Engineer: The site on this VanZ like protein from an unclassified Novosphingobium is mostly greasy helix, with charged residues at its edges. How should a minibinder cover it?

The target: MTFVARYHHVIDQIVAACPAPDKFAHTYAGMAIWTTTLALTRKRMGHALPLLMVIILESGNEVLDALYAGRVDIPDTLGDFLATCFWPAILFAVGRAQKR

The starting binder: VKEEFRSAAERLLDKIDELIASPSVSPDVKPALSFFAAPIRALLNTIEDDDDDDDDDDGSGGPGDDIVLAALIAYLQMIEDAIDEELEEAKSQ

Computed backbone of the complex, before any changes:
């Protein structure tokens, strides 16, 4: 197997390990909300406001989903929440640890 | 704008508390309502802290902070309107 063939095989495995497209959309939205809030308010990364914005908007979306469905789909809701909030929470924690 | 956010948030939180306590509201929806209320309370507490406008000494910070709060007020109003619509549906049963 050539290097190029092995390289593409590894990339294919990484792609196969990626979350479902709807979970990725939540991750993207969470980072977009966090970044936009940070940029507009000029807060430091360790400030709670950008993270709180992400959490509020995601949890409000889950209320709308629950109202539409008449119930909460617990596995899907937790997956969406974690996908949305994961990286904003990590960046918040990093900002706090660096006193930024 | 902070006063408007406080008013909208407190009104929405009171409504959420009523719904969670109500036996006529489906228990299958109540976890989403509880989960939504928690970060709103956290933000209200942050706004009431004495360090709520500490990023700007020259008064130029208001536009960005006001934009974010205004967007959030509109979002909370949208959620409240959706909840009110569901409550009116239930009353007509």
């Amino acid at each position: 197997m050539t290097f190029v063939a092995r390289y593409h095989h590894v990339i294919d495995q990484i792609v196969a390990a990626c979350p479902a497209p709807d979970k990725f959309a939540h991750t993207y939205a969470g980072m977009a909300i966090w970044t936009t809030t940070l940029a507009l308010t000029r807060k430091r990364m360790g400030h709670a406001l950008p993270l709180l914005m992400v959490i509020i908007l995601e949890s409000g979306n889950e209320v709308l989903d629950a109202l539409y469905a008449g119930r909460v789909d617990i596995p899907d809701t937790l997956g969406d929440f974690l996908a949305t909030c994961f990286w904003p929470a990590i960046l918040f924690a990093v900002g706090r640890a660096q006193k930024r | 704008v902070k006063e408007e956010f406080r008013s909208a948030a407190e009104r929405l939180l009171d409504k959420i508390d009523e719904l969670i306590a109500s036996p006529s509201v489906s228990p299958d929806v109540k976890p989403a309502l509880s989960f939504f209320a928690a970060p709103i309370r956290a933000l209200l507490n942050t706004i009431e802290d004495d360090d709520d406008d500490d990023d700007d000494d020259d008064g130029s910070g208001g536009p960005g902070d006001d934009i974010v709060l205004a967007a959030l007020i509109a979002y909370l109003q949208m959620i409240e309107d959706a909840i009110d619509e569901e409550l009116e549906e239930a009353k007509s049963q």

Analyst: Every structure and effect here comes from computer prediction of the interface, not measurement. Each round is compared with the template, the best design so far.

Engineer: Take A32L+Y75F. Binder A32 touches target V63; Y75 lies against target L57 and G60 and hydrogen-bonds to the backbone of L57 and N61.

Analyst: The pair is computed to be favorable and becomes the template. L32 adds target E62; F75 gives up the hydrogen bonds but reaches I56. More nonpolar coverage may help, though neither change is isolated.

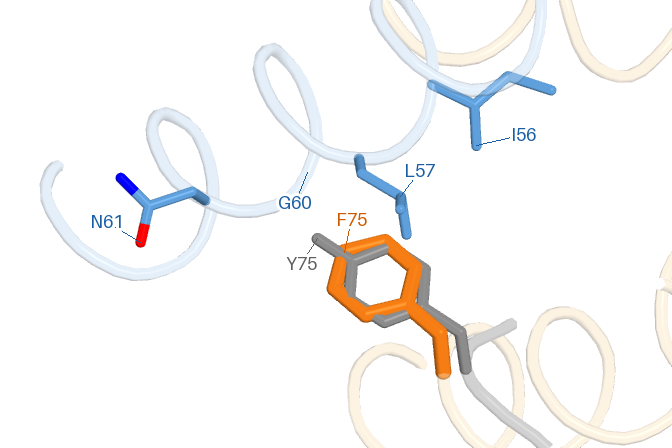
Y75F beside target I56, L57, G60 and N61, with the old side chain gray, the new orange and the target blue. Here and below, any dashes link polar atoms that lie close in one sampled model; the text goes by what most predictions agree on, which may be fewer bonds.

Engineer: D28E+M78L? D28 touches target V72 and hydrogen-bonds to its backbone; M78 grazes target L64.

Analyst: Computed to be neutral, so the template stays. E28 keeps the bond and adds target R71, while L78 remains marginal.

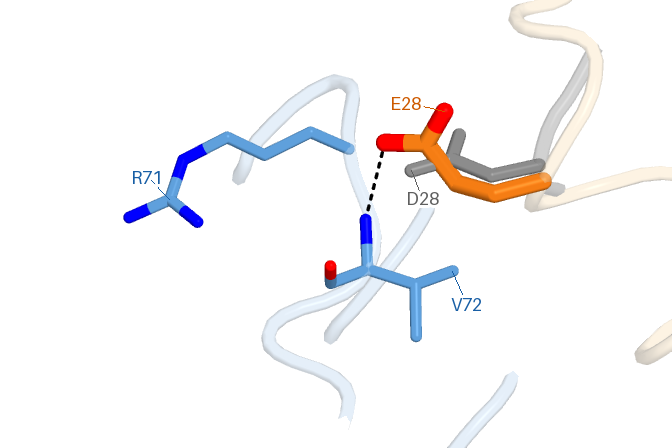
D28E near target R71 and V72.

Engineer: What about D28T+V29I? V29 rests on target A66, R71 and V72, beside D28's hydrogen bond.

Analyst: No real difference is computed. Threonine also bonds to that backbone, suggesting the charge is dispensable, and I29 adds target G70.

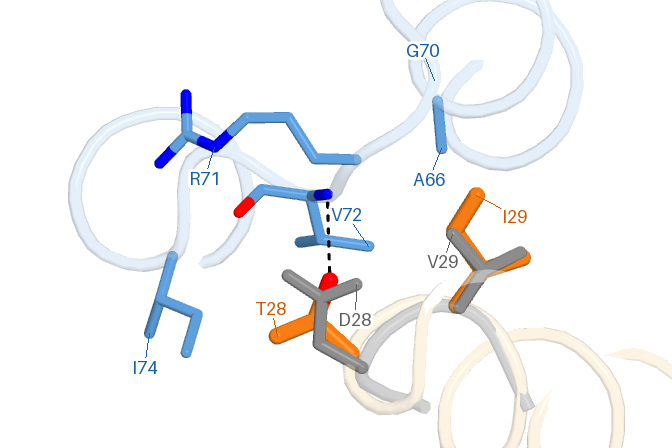
D28T+V29I near target A66, G70, R71 and V72.

Engineer: And V29I+S60D, pairing that valine with a loop serine lacking steady contact?

Analyst: Again computed to be neutral. I29 reaches target G70 without evident benefit, and D60 stays free.

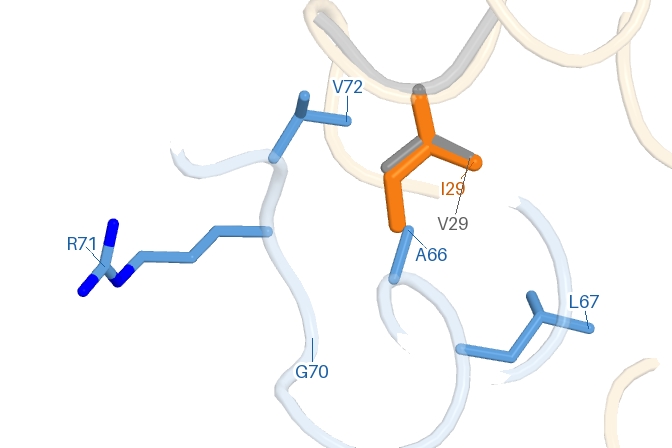
V29I near target A66, G70, R71 and V72.

Engineer: L33K+D65N? L33 sits on target V63; D65 brushes target L40 and T41.

Analyst: This is computed to be strongly unfavorable. N65 meets T41, but K33 holds no steady contact, and D28 loses target V72. Replacing a hydrophobic contact with a charge is the likelier cause.

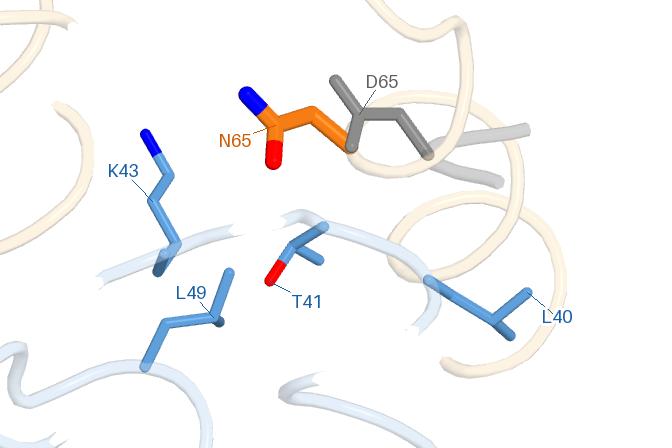
D65N near target L40, T41 and K43.

Engineer: Consider P39A+F75I+I79Q. P39 covers target I55 and I56; F75 covers I56, L57 and G60; I79 covers G60 and L64.

Analyst: The computed effect is very unfavorable. I75 retains only L57, while A39 and Q79 hardly reach the target. Together they probably strip too much nonpolar surface from the central helix.

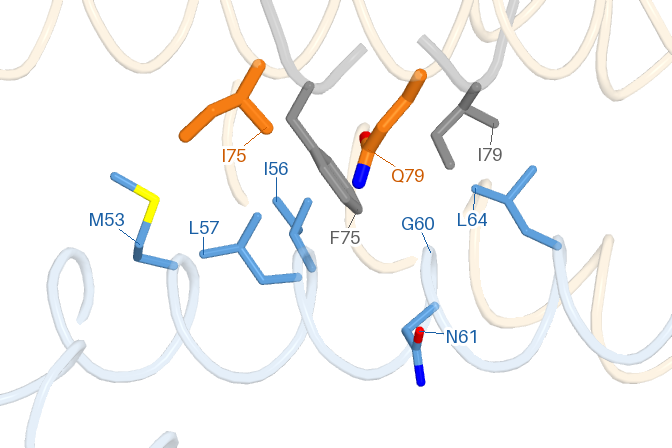
F75I+I79Q along target I56, L57, G60 and L64.

Engineer: V29I+P39A+D50E? V29 still touches target A66, R71 and V72, and P39 touches I55 and I56. D50 has no steady partner.

Analyst: Computed to be favorable, and all three enter the template. I29 adds target G70, A39 makes only light contact, and E50 forms a salt bridge with target K43 and a hydrogen bond to H47. Glutamate's longer reach is a plausible reason, since V29I showed no gain in earlier pairings, but it isn't isolated.

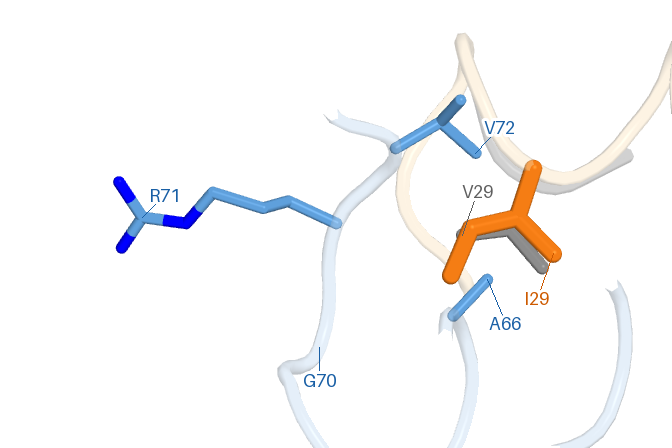
V29I against target A66, G70, R71 and V72.

Engineer: A42Y+G64F? A42 touches target L52; G64 skims target L40.

Analyst: These rings are computed to be unfavorable. Y42 still meets only L52, while F64 lies against target L40 and R42. The contacts don't explain the loss; bulk may fit poorly here.

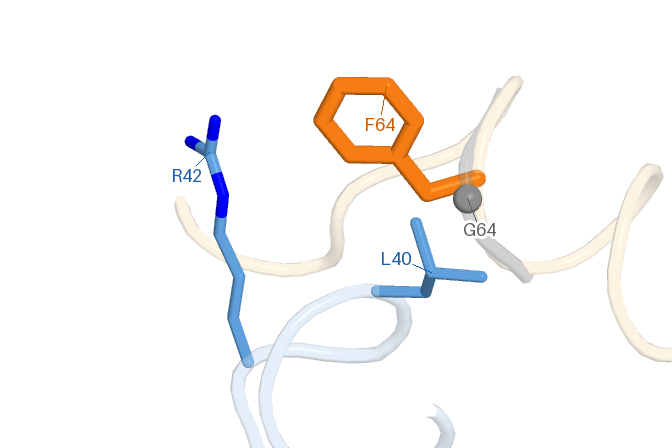
G64F beside target L40 and R42.

Engineer: V1M+S60E? V1 has no steady contact, and S60 only grazes target K43.

Analyst: The result is computed to be favorable, making this the template. Neither new residue holds a contact. Attraction between E60 and the target's nearby positive charges is only a guess.

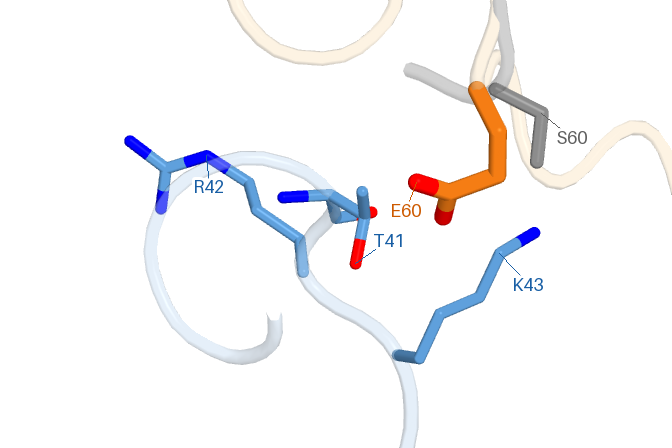
S60E near target T41, R42 and K43.

Engineer: G61E+Q77E, where neither original residue engages the target?

Analyst: Computed to be neutral. Both glutamates also lack partners, so extra negative charge alone seems insufficient.

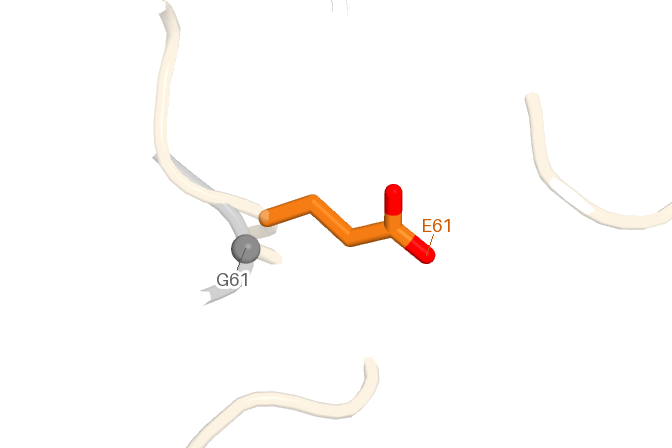
G61E, with no target residue close enough to draw.

Engineer: A42M+D58E? A42 touches target L52; D58 is unengaged in the loop.

Analyst: The computed outcome is essentially unchanged. M42 still meets just L52 and E58 stays free, so the added length finds nothing new.

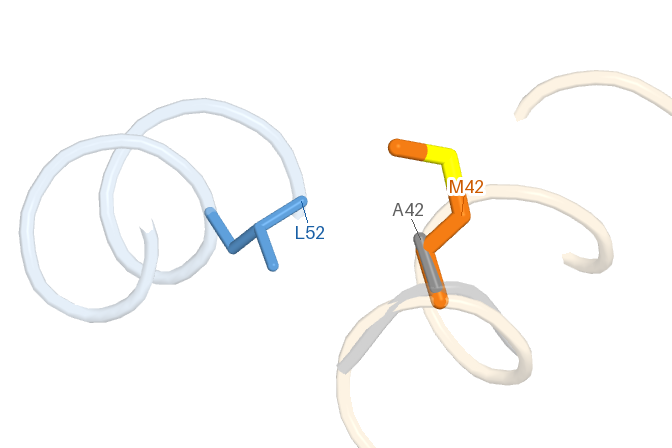
A42M beside target L52.

Engineer: S34A+G61E+G62V? None of those three has a lasting contact.

Analyst: That too is computed to be neutral. V62 reaches target R42, but this peripheral contact apparently matters little.

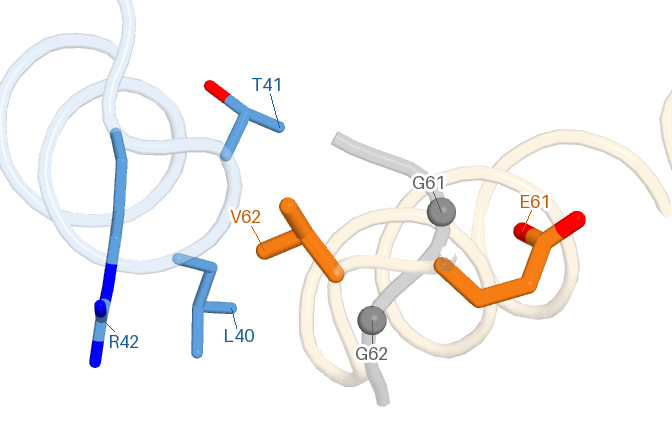
G61E+G62V near target L40, T41 and R42.

Engineer: D28E+V68I? D28 touches target R71 and V72, bonding to the latter's backbone. V68 nestles among target T37, L40, T41 and M53.

Analyst: Neither gain nor loss is computed. Both keep the same partners, suggesting room for one more carbon at each.

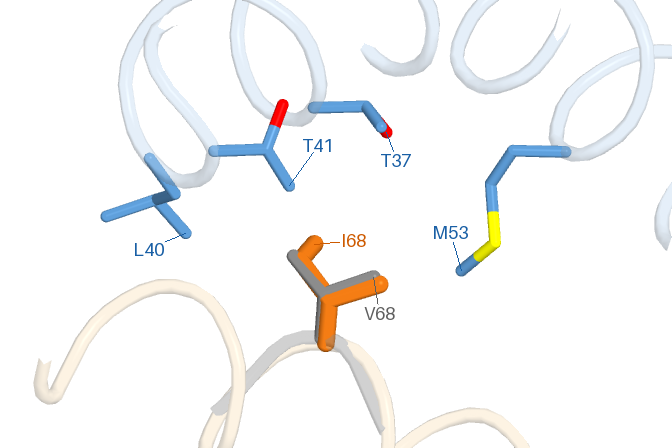
V68I among target T37, L40, T41 and M53.

Engineer: S26A+G61E+I79V? S26 brushes target G70, G61 is free, and I79 spans target G60 and L64.

Analyst: Computed to be about even. A26 and E61 add no contacts; V79 loses G60 but keeps L64. A smaller nonpolar residue seems adequate there.

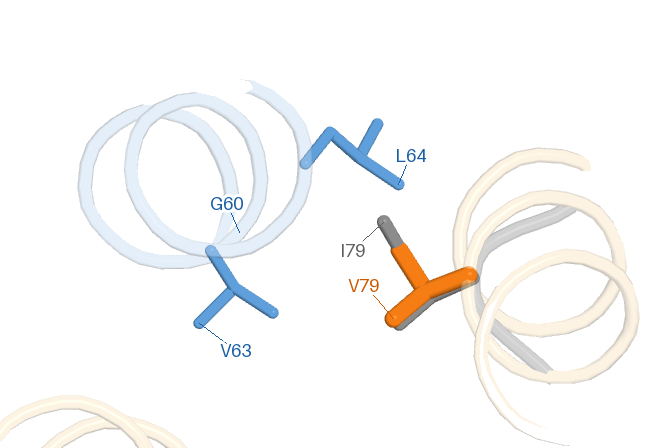
I79V near target G60, V63 and L64.

Engineer: I29Y+I40L? I29 contacts target A66, G70, R71 and V72; binder I40 barely reaches target I56.

Analyst: The pair is computed to be neutral. Y29 hydrogen-bonds to the backbone of A66, G70 and R71, and binder L40 settles on I56. However, D28 loses its contacts, perhaps cancelling those gains.

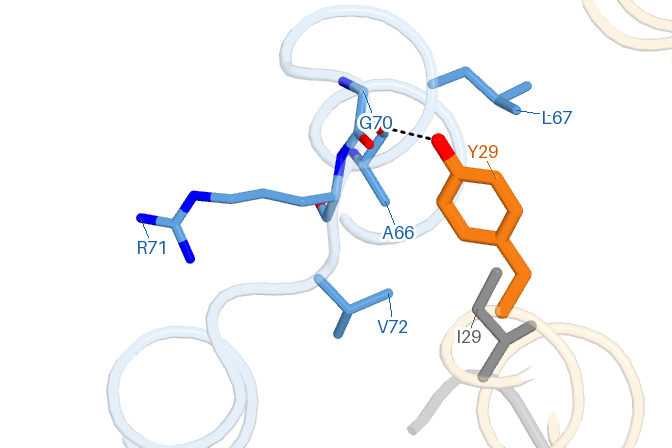
I29Y beside target A66, L67, G70, R71 and V72.

Engineer: L19N+L32K? L19 grazes target L67; L32 lies on target E62 and V63.

Analyst: A large unfavorable effect is computed. N19 loses contact. K32 keeps E62, touches target V72 and hydrogen-bonds to T77, but leaves V63, while D28's backbone bond disappears. Uncovering V63 may be costly, and asparagine could also unsettle the binder's first helix.

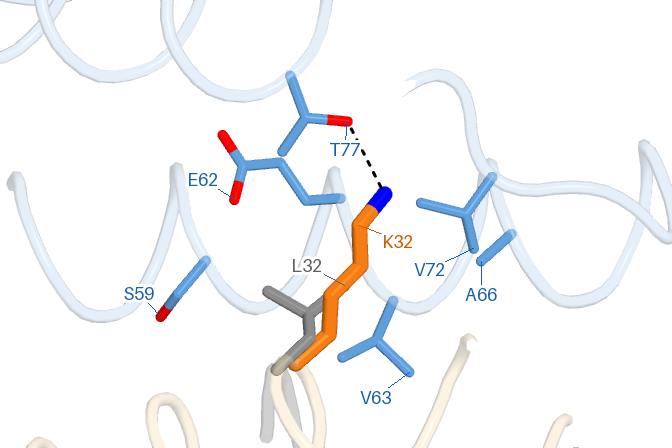
L32K near target E62, V63, V72 and T77.

Engineer: E60M+I67T+L72V? E60 has no steady partner, I67 touches target L40, and L72 touches target M53.

Analyst: Computed to be neutral, so it isn't kept. Binder T67 and V72 retain those partners. M60 reaches target L49, while binder L43 loses L49 and L52, possibly an even trade. Glutamate at 60 evidently isn't essential in this combination.

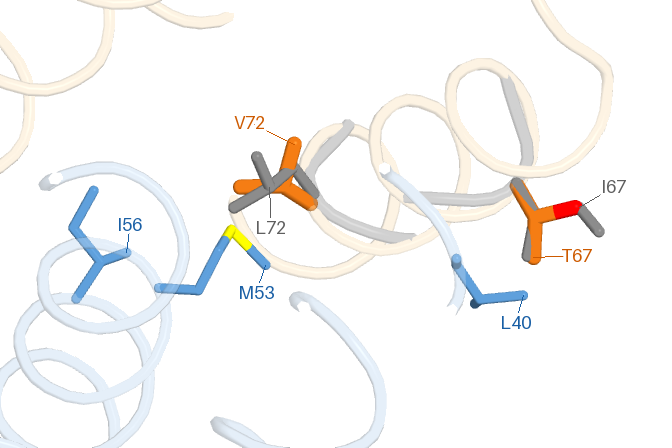
I67T+L72V near target L40, M53 and I56.

Engineer: Which design comes out best?

Analyst: The one carrying V1M+V29I+A32L+P39A+D50E+S60E+Y75F. It is computed to be far more favorable than the start, with a confidently predicted interface.

Its sequence: MKEEFRSAAERLLDKIDELIASPSVSPDIKPLLSFFAAAIRALLNTIEDEDDDDDDDDGEGGPGDDIVLAALIAFLQMIEDAIDEELEEAKSQ

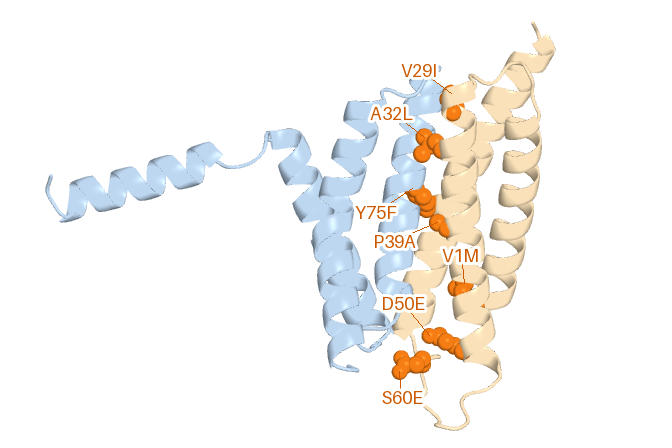
The final complex, with the target pale blue, the binder pale orange and the changed side chains as orange spheres.

Engineer: So what does this target want?

Analyst: The predictions favor a hydrophobic face spanning two binder helices. Binder L32 and L33 cover target V63; F35, F36, L43 and F75 line the stretch from target L52 to G60; and aliphatic residues at 68, 72 and 79 meet target L40, M53 and L64. Positions 35, 36 and 43 are never varied, so their case rests on contacts alone.

At the edges, the predictions favor glutamate at 50 facing target K43 and H47, and a hydrogen-bonding side chain at 28 for the backbone of target V72, with a nonpolar neighbor at 29. They argue against lysine at 32 or 33, trimming 75 while making 79 polar, and aromatic rings at both 42 and 64, although each warning comes from combined changes.